Designing a minibinder against a Clostridium hemerythrin-like protein

The target is a hemerythrin-like metal-binding domain-containing protein from Clostridium.

Target sequence: MGSWSENFSVNIEVIDNQHKELFDILDSCYELLLKNHDDDKYDKIIAILEQLKDYTIYHFKTEEEFMRKNGYSKFLSHKFAHDSFIDQINCFDIYSIDIDQKQYINNILDVVSNWIKMHILETDKNIHKYLNL

Starting binder sequence: MSLKGFSKKNKKILRKILRKVILNPEIIDNPEEAYNIMVEEAKKYNLPKKVSIDFLDVLGEAQEKIKKKLQ

All structures and binding effects described here are computed predictions, not measurements.

The first round mutates the binder with K49L and E64F, both in helix 3, and is predicted to impair binding severely. L49 still rests against target F80, but F64 gives up the glutamate's contacts with target G71 and S73. That small, polar patch may suit an aromatic ring poorly.

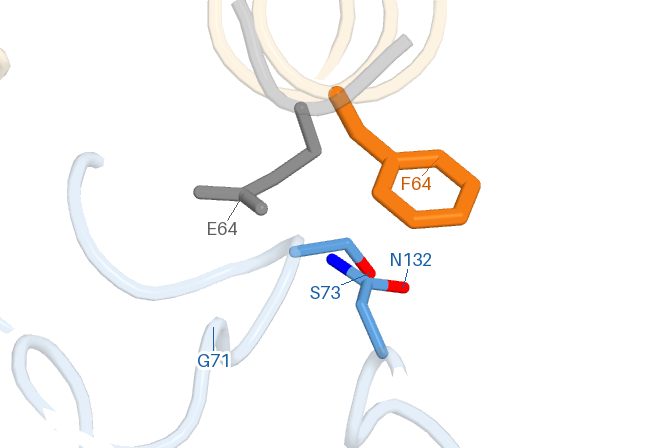
Binder mutation E64F near target G71, S73 and N132, with the old side chain gray, the new one orange and target residues blue. Throughout, dashed lines are the polar contacts of just the one model drawn; the text goes by what most predictions agree on, which may be fewer bonds.

E32F, in helix 2, and K49E together are predicted to impair binding. F32 reaches target R68, F75 and K79, where E32 had no stable contact, while E49 only grazes target F80. Added contact at one site evidently need not improve the whole.

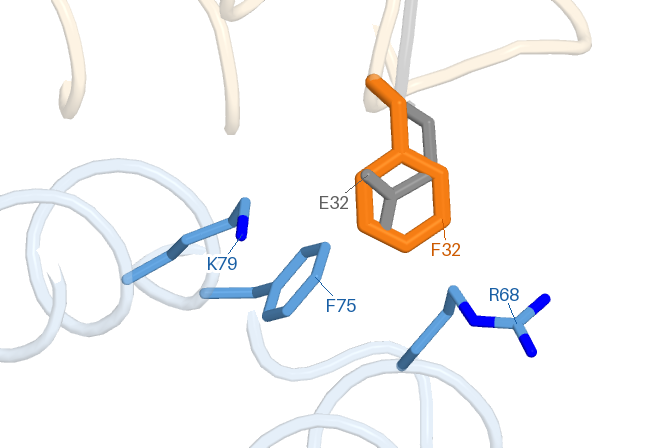
E32F with target R68, F75 and K79.

Next come D57W and E61Y, with a large predicted loss of binding. D57 lay against target K74 and hydrogen-bonded to S77, whereas E61 just brushed target S73. The variant cannot be placed reliably, perhaps because bulky rings replace acids beside a polar, positively charged patch.

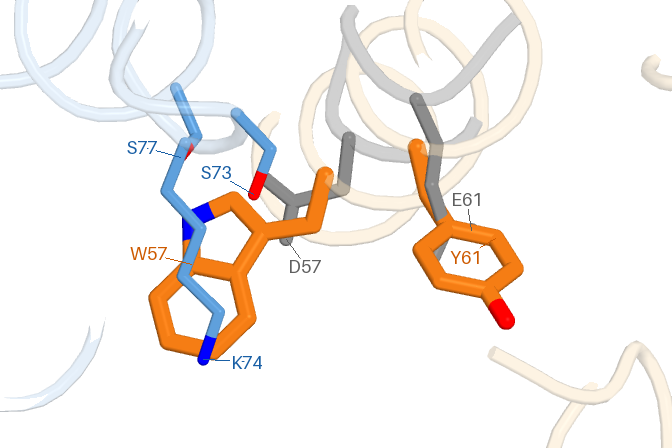
D57W and E61Y with target S73, K74 and S77.

Y35N with L56Y is also predicted to impair binding greatly, and leaves the binding mode uncertain. Y35 lay across target L76, K79 and F80 and hydrogen-bonded to D83, a span too long for asparagine. Tyrosine meanwhile adds bulk where L56 met target L76, S77 and F80.

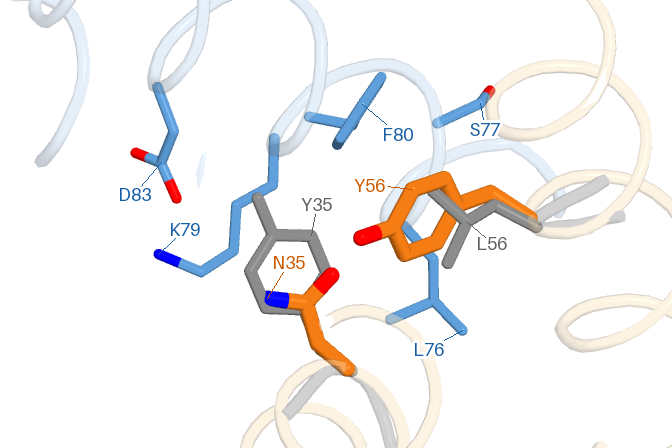
Y35N and L56Y, overlaid on the earlier pose, with target L76, S77, K79, F80 and D83.

Pairing I22L, in helix 1, with L56A sharply impairs predicted binding. Position 22 has no lasting hold on the target with either side chain. A56 keeps target L76 and S77 but loses F80, and binder D57 gains a salt bridge to target K74. These changes do not reveal which mutation is responsible.

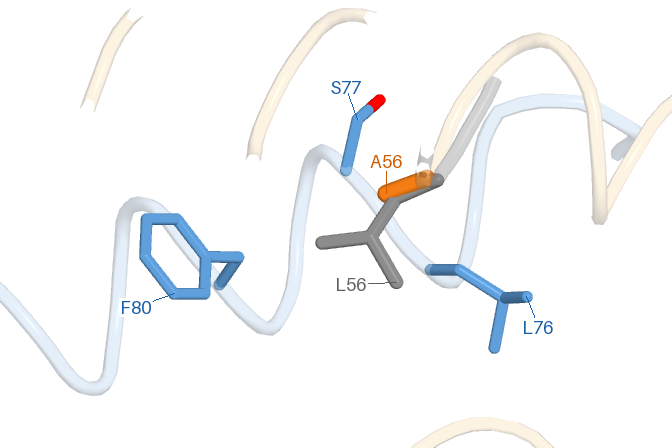
L56A with target L76, S77 and F80.

Predicted binding is again heavily impaired by E32Y and L59S, and no dependable complex emerges. E32 had no regular partner, but L59 leaned on target L76. A small, polar serine would plausibly leave that leucine without its hydrophobic cover.

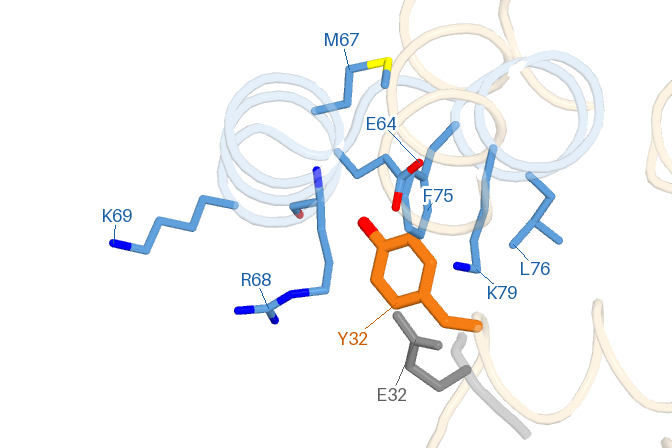
E32Y, overlaid on the earlier pose, near target R68, F75 and K79.

The binder mutations E32M and K68E are predicted to impair binding. M32 adds contacts with target F75 and K79, while binder position 68 engages the target neither before nor after. The contacts do not explain the decline.

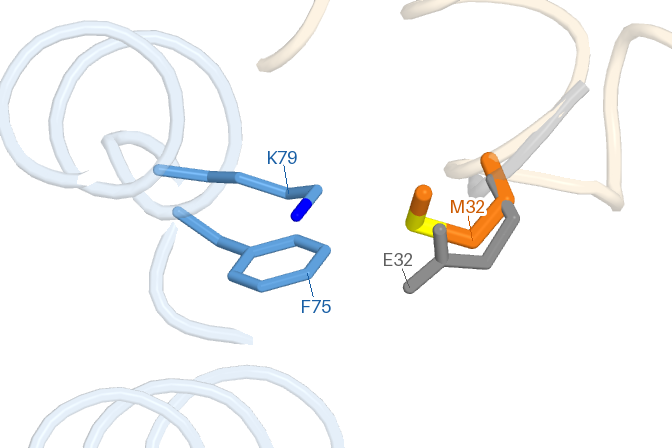
E32M with target F75 and K79.

With Y35W and L59W, the model predicts greatly impaired binding and finds no convincing placement. Both original residues touched target L76, so two tryptophans may crowd it. Tryptophan also lacks the hydroxyl that tyrosine can offer target D83.

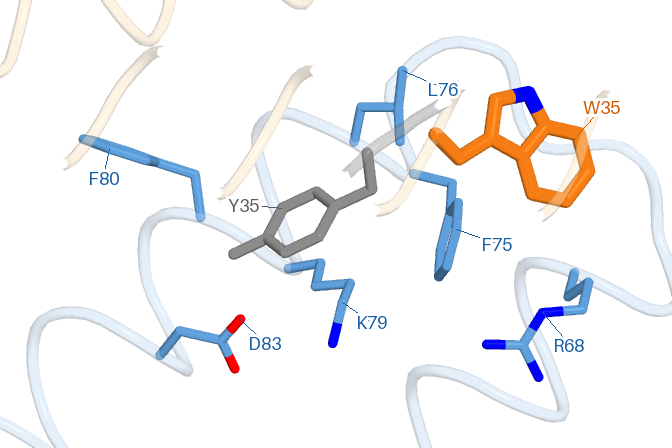
Y35W with target L76, K79, F80 and D83.

Y35Q and D57N are predicted to impair binding badly, leaving the complex unresolved. Glutamine has no ring to lay against target L76, K79 and F80. Asparagine could in principle keep the hydrogen bond to target S77, but offers no charge to complement K74.

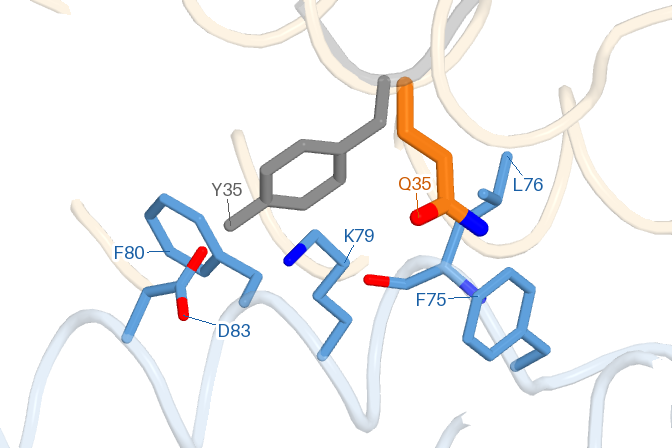
Y35Q, overlaid on the earlier pose, with target L76, K79, F80 and D83.

A large predicted loss of binding also follows Y35E with G60Y, again without a reliable structure. Glutamate would put a negative charge near target D83, the tyrosine's former partner. G60 skimmed target S73 and L76, where a ring may not fit.

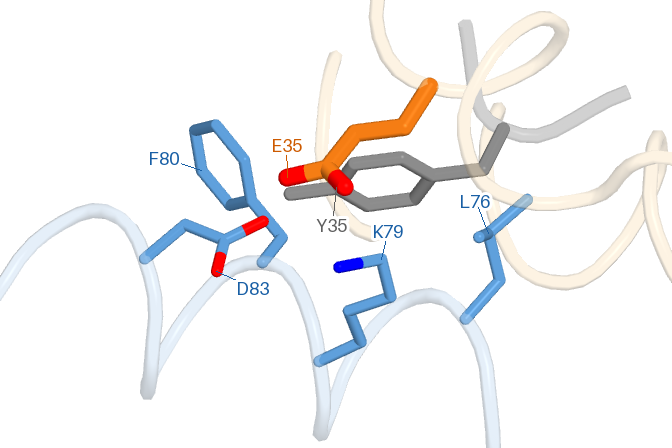
Y35E with target L76, K79, F80 and D83.

The combination of E32D and I53F is predicted to improve binding. D32 forms a salt bridge with target R68 that E32 did not, suggesting that the shorter acid positions its charge better. F53 keeps the isoleucine's contact with target F80 and extends to S77, and binder D57 now forms a salt bridge with target K74. The credit cannot be divided, and both mutations enter the working design.

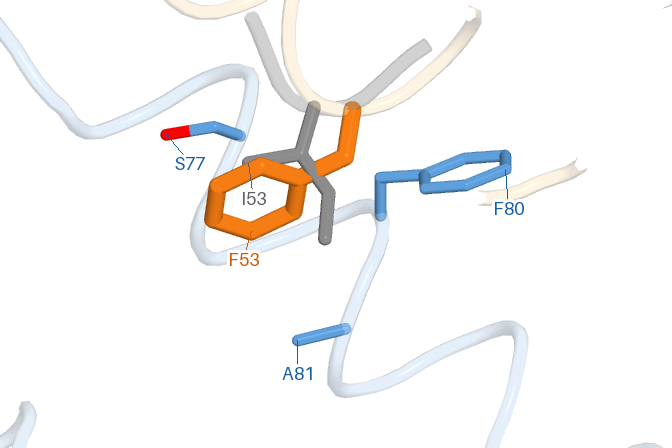
I53F with target S77, F80 and A81.

On this background, L56Y and E64N strongly impair predicted binding. Y56 meets target L76, S77 and F80 as leucine did, while N64 retains target S73 but loses G71. Crowding at 56 or the lost charge at 64 could be responsible.

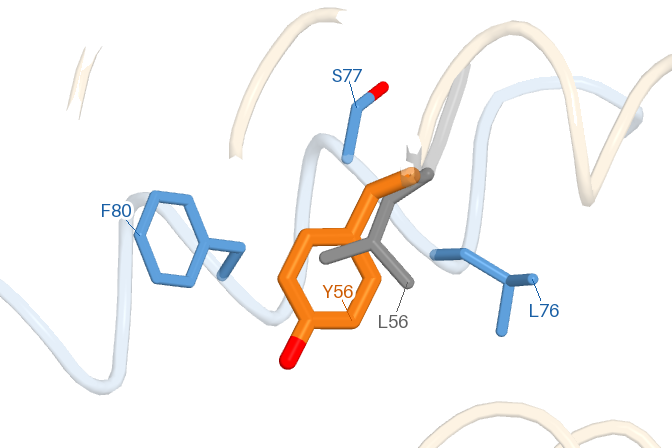
L56Y with target L76, S77 and F80.

Y35F with F53L is predicted to impair binding markedly. F35 stays against target K79 and F80 but loses L76 and the hydrogen bond to D83, while L53 keeps target S77 and F80. Elsewhere, binder P31 gains target R68, and binder S52 loses target F80. The missing hydroxyl is a likely contributor, though it is not tested alone.

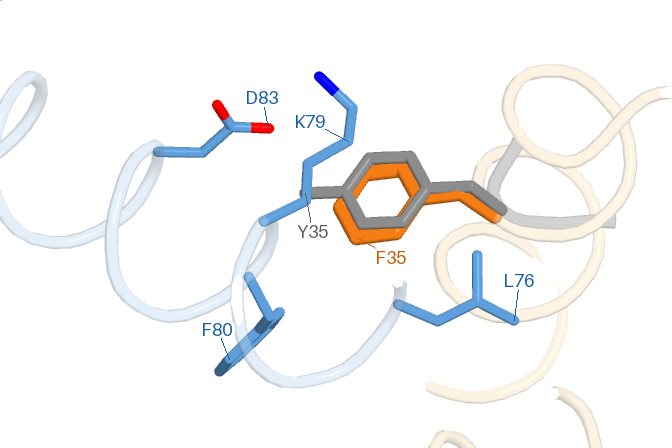
Y35F with target L76, K79, F80 and D83.

Introducing P31W and D57Y brings a steep predicted drop in binding. Proline touched only target F75, and tryptophan spreads to Y72, S73 and L76 as well. Y57, however, merely rests against target K74, giving up the salt bridge and the hydrogen bond to S77. Those polar links may matter more than the added surface.

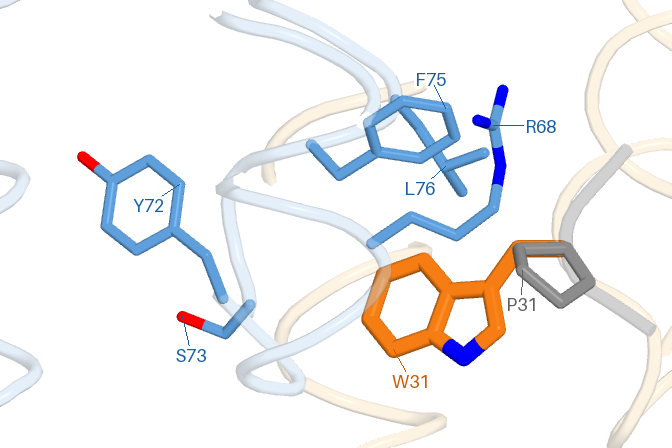
P31W with target Y72, S73, F75 and L76.

R15L, in helix 1, and L56G are predicted to improve binding. Neither residue at position 15 engages the target consistently. G56 loses target F80 and only skims L76 and S77, yet binder A34, M38 and F53 gain contacts with target L76, F80 and A81, respectively, while binder E64 loses target G71. Removing the side chain entirely may let the helices settle closer, something the earlier alanine may not have allowed, although R15L could also contribute. Both mutations join the working design.

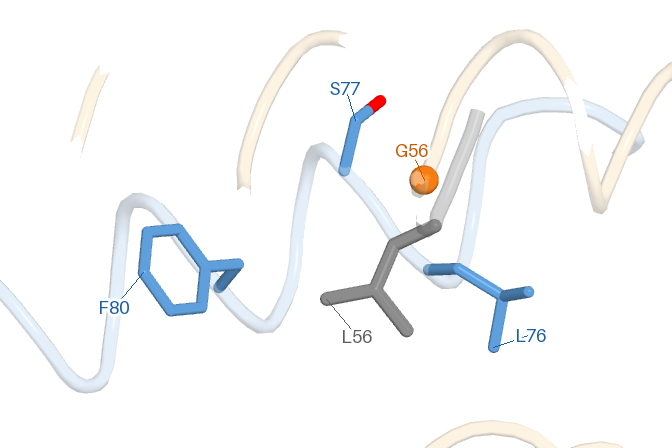
L56G with target L76, S77 and F80.

E40K and S52I leave predicted binding essentially unchanged, and are not kept. Position 40 has no stable target partner either way, and I52 touches target F80 as serine did. Binder A34, M38 and K49 lose their respective contacts with target L76, F80 and S84, so these may not be individually essential.

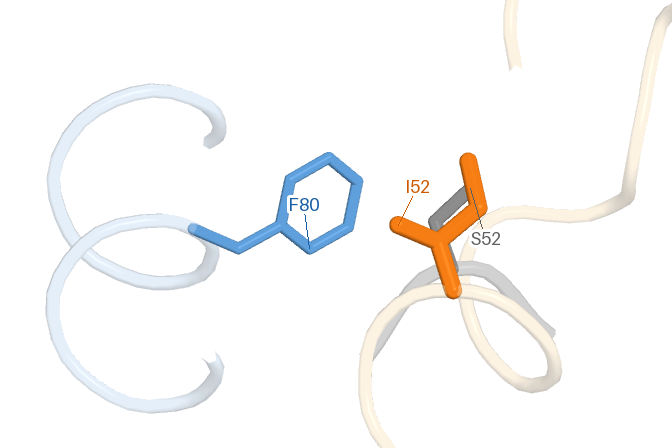
S52I with target F80.

V39Y together with K49R is predicted to impair binding. Valine by now only grazed target F80, whereas Y39 lies against it and hydrogen-bonds to target D87. R49 keeps target F80 but loses the lysine's contact with S84. The contacts give no clear reason for the net loss.

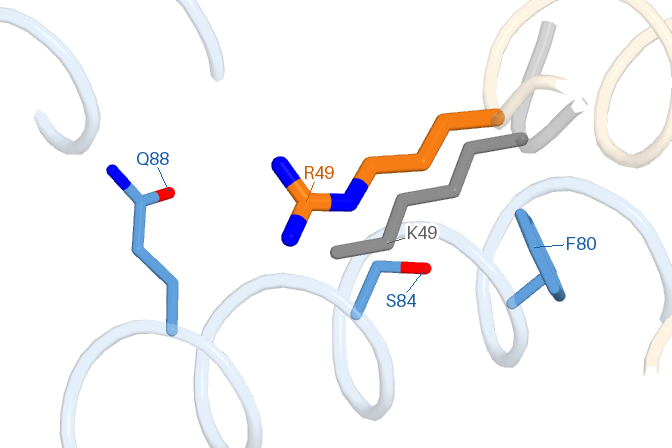
K49R with target F80, S84 and Q88.

For Y35R and L59F, the prediction is severely impaired binding with no trustworthy placement. Arginine might pair with target D83, but it would trade the tyrosine ring for a positive charge beside K79. Phenylalanine may also be too broad where L59 met target L76.

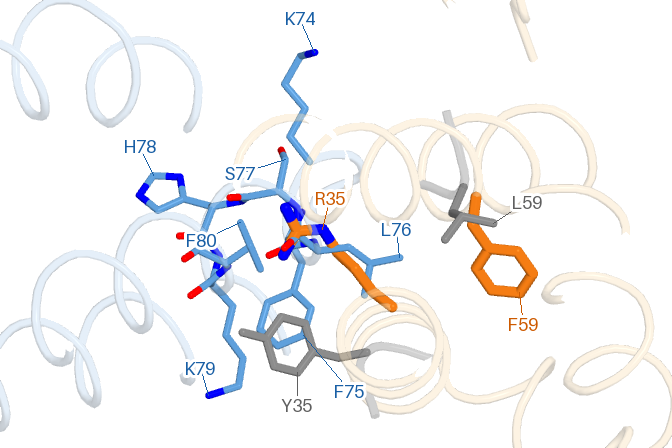
Y35R and L59F, overlaid on the earlier pose, with target L76, K79 and F80.

Y35E with G56D is predicted to impair binding greatly, and the binder finds no well-defined position. E35 again removes the ring and brings like charge toward target D83. D56 would probably bury another charge in the tight space beside target L76 and S77.

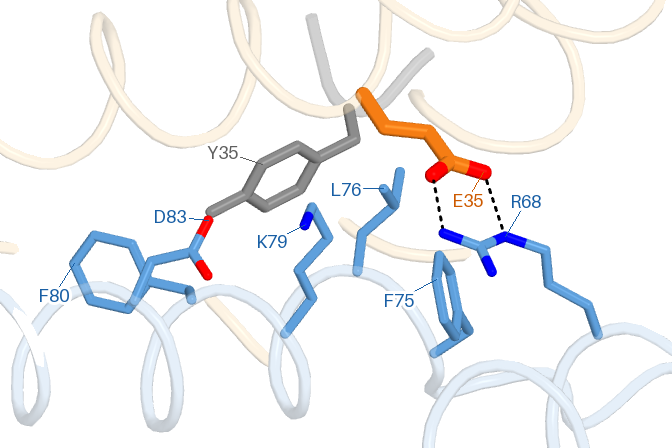
Y35E with target L76, K79, F80 and D83.

The best design overall carries R15L, E32D, I53F and L56G. It is predicted to bind far better than the starting design, and its interface is modelled with confidence.

Final binder sequence: MSLKGFSKKNKKILLKILRKVILNPEIIDNPDEAYNIMVEEAKKYNLPKKVSFDFGDVLGEAQEKIKKKLQ

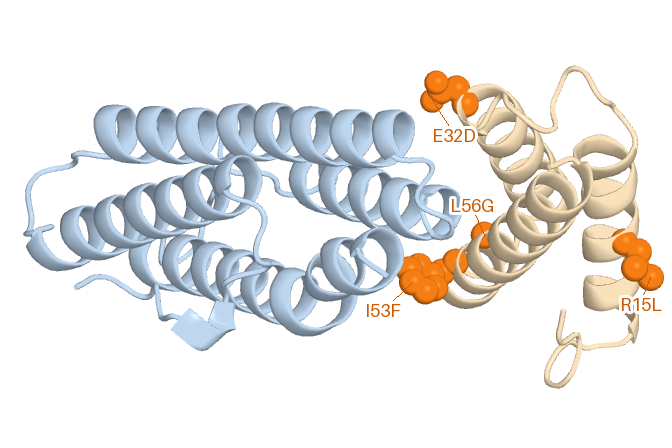
The final complex, with the target pale blue, the binder pale orange and side chains that differ from the start as orange spheres.

For this target, the predictions favor a binder whose helices 2 and 3 fit closely over the hydrophobic patch of F75, L76 and F80. Binder P31 covers F75, A34 and L59 meet L76, and M38, K49 and S52 surround F80. Tyrosine is favored at binder position 35, where it combines ring contact with a hydrogen bond to target D83. Phenylalanine at 53, against target S77 and A81, and glycine at 56 complete the fit, though each arrived with a second mutation.

Around this core, the predictions favor acidic binder residues: D32 paired with target R68, D57 paired with target K74 and hydrogen-bonded to S77, and E64 hydrogen-bonded to target S73. They disfavor variants that replace Y35, L59, D57 or E64, put large or charged side chains at 56, or place hydrophobic ones at 32. Because mutations were always paired, these preferences are inferences, but together they point to close fit and well-placed polar partners over added bulk.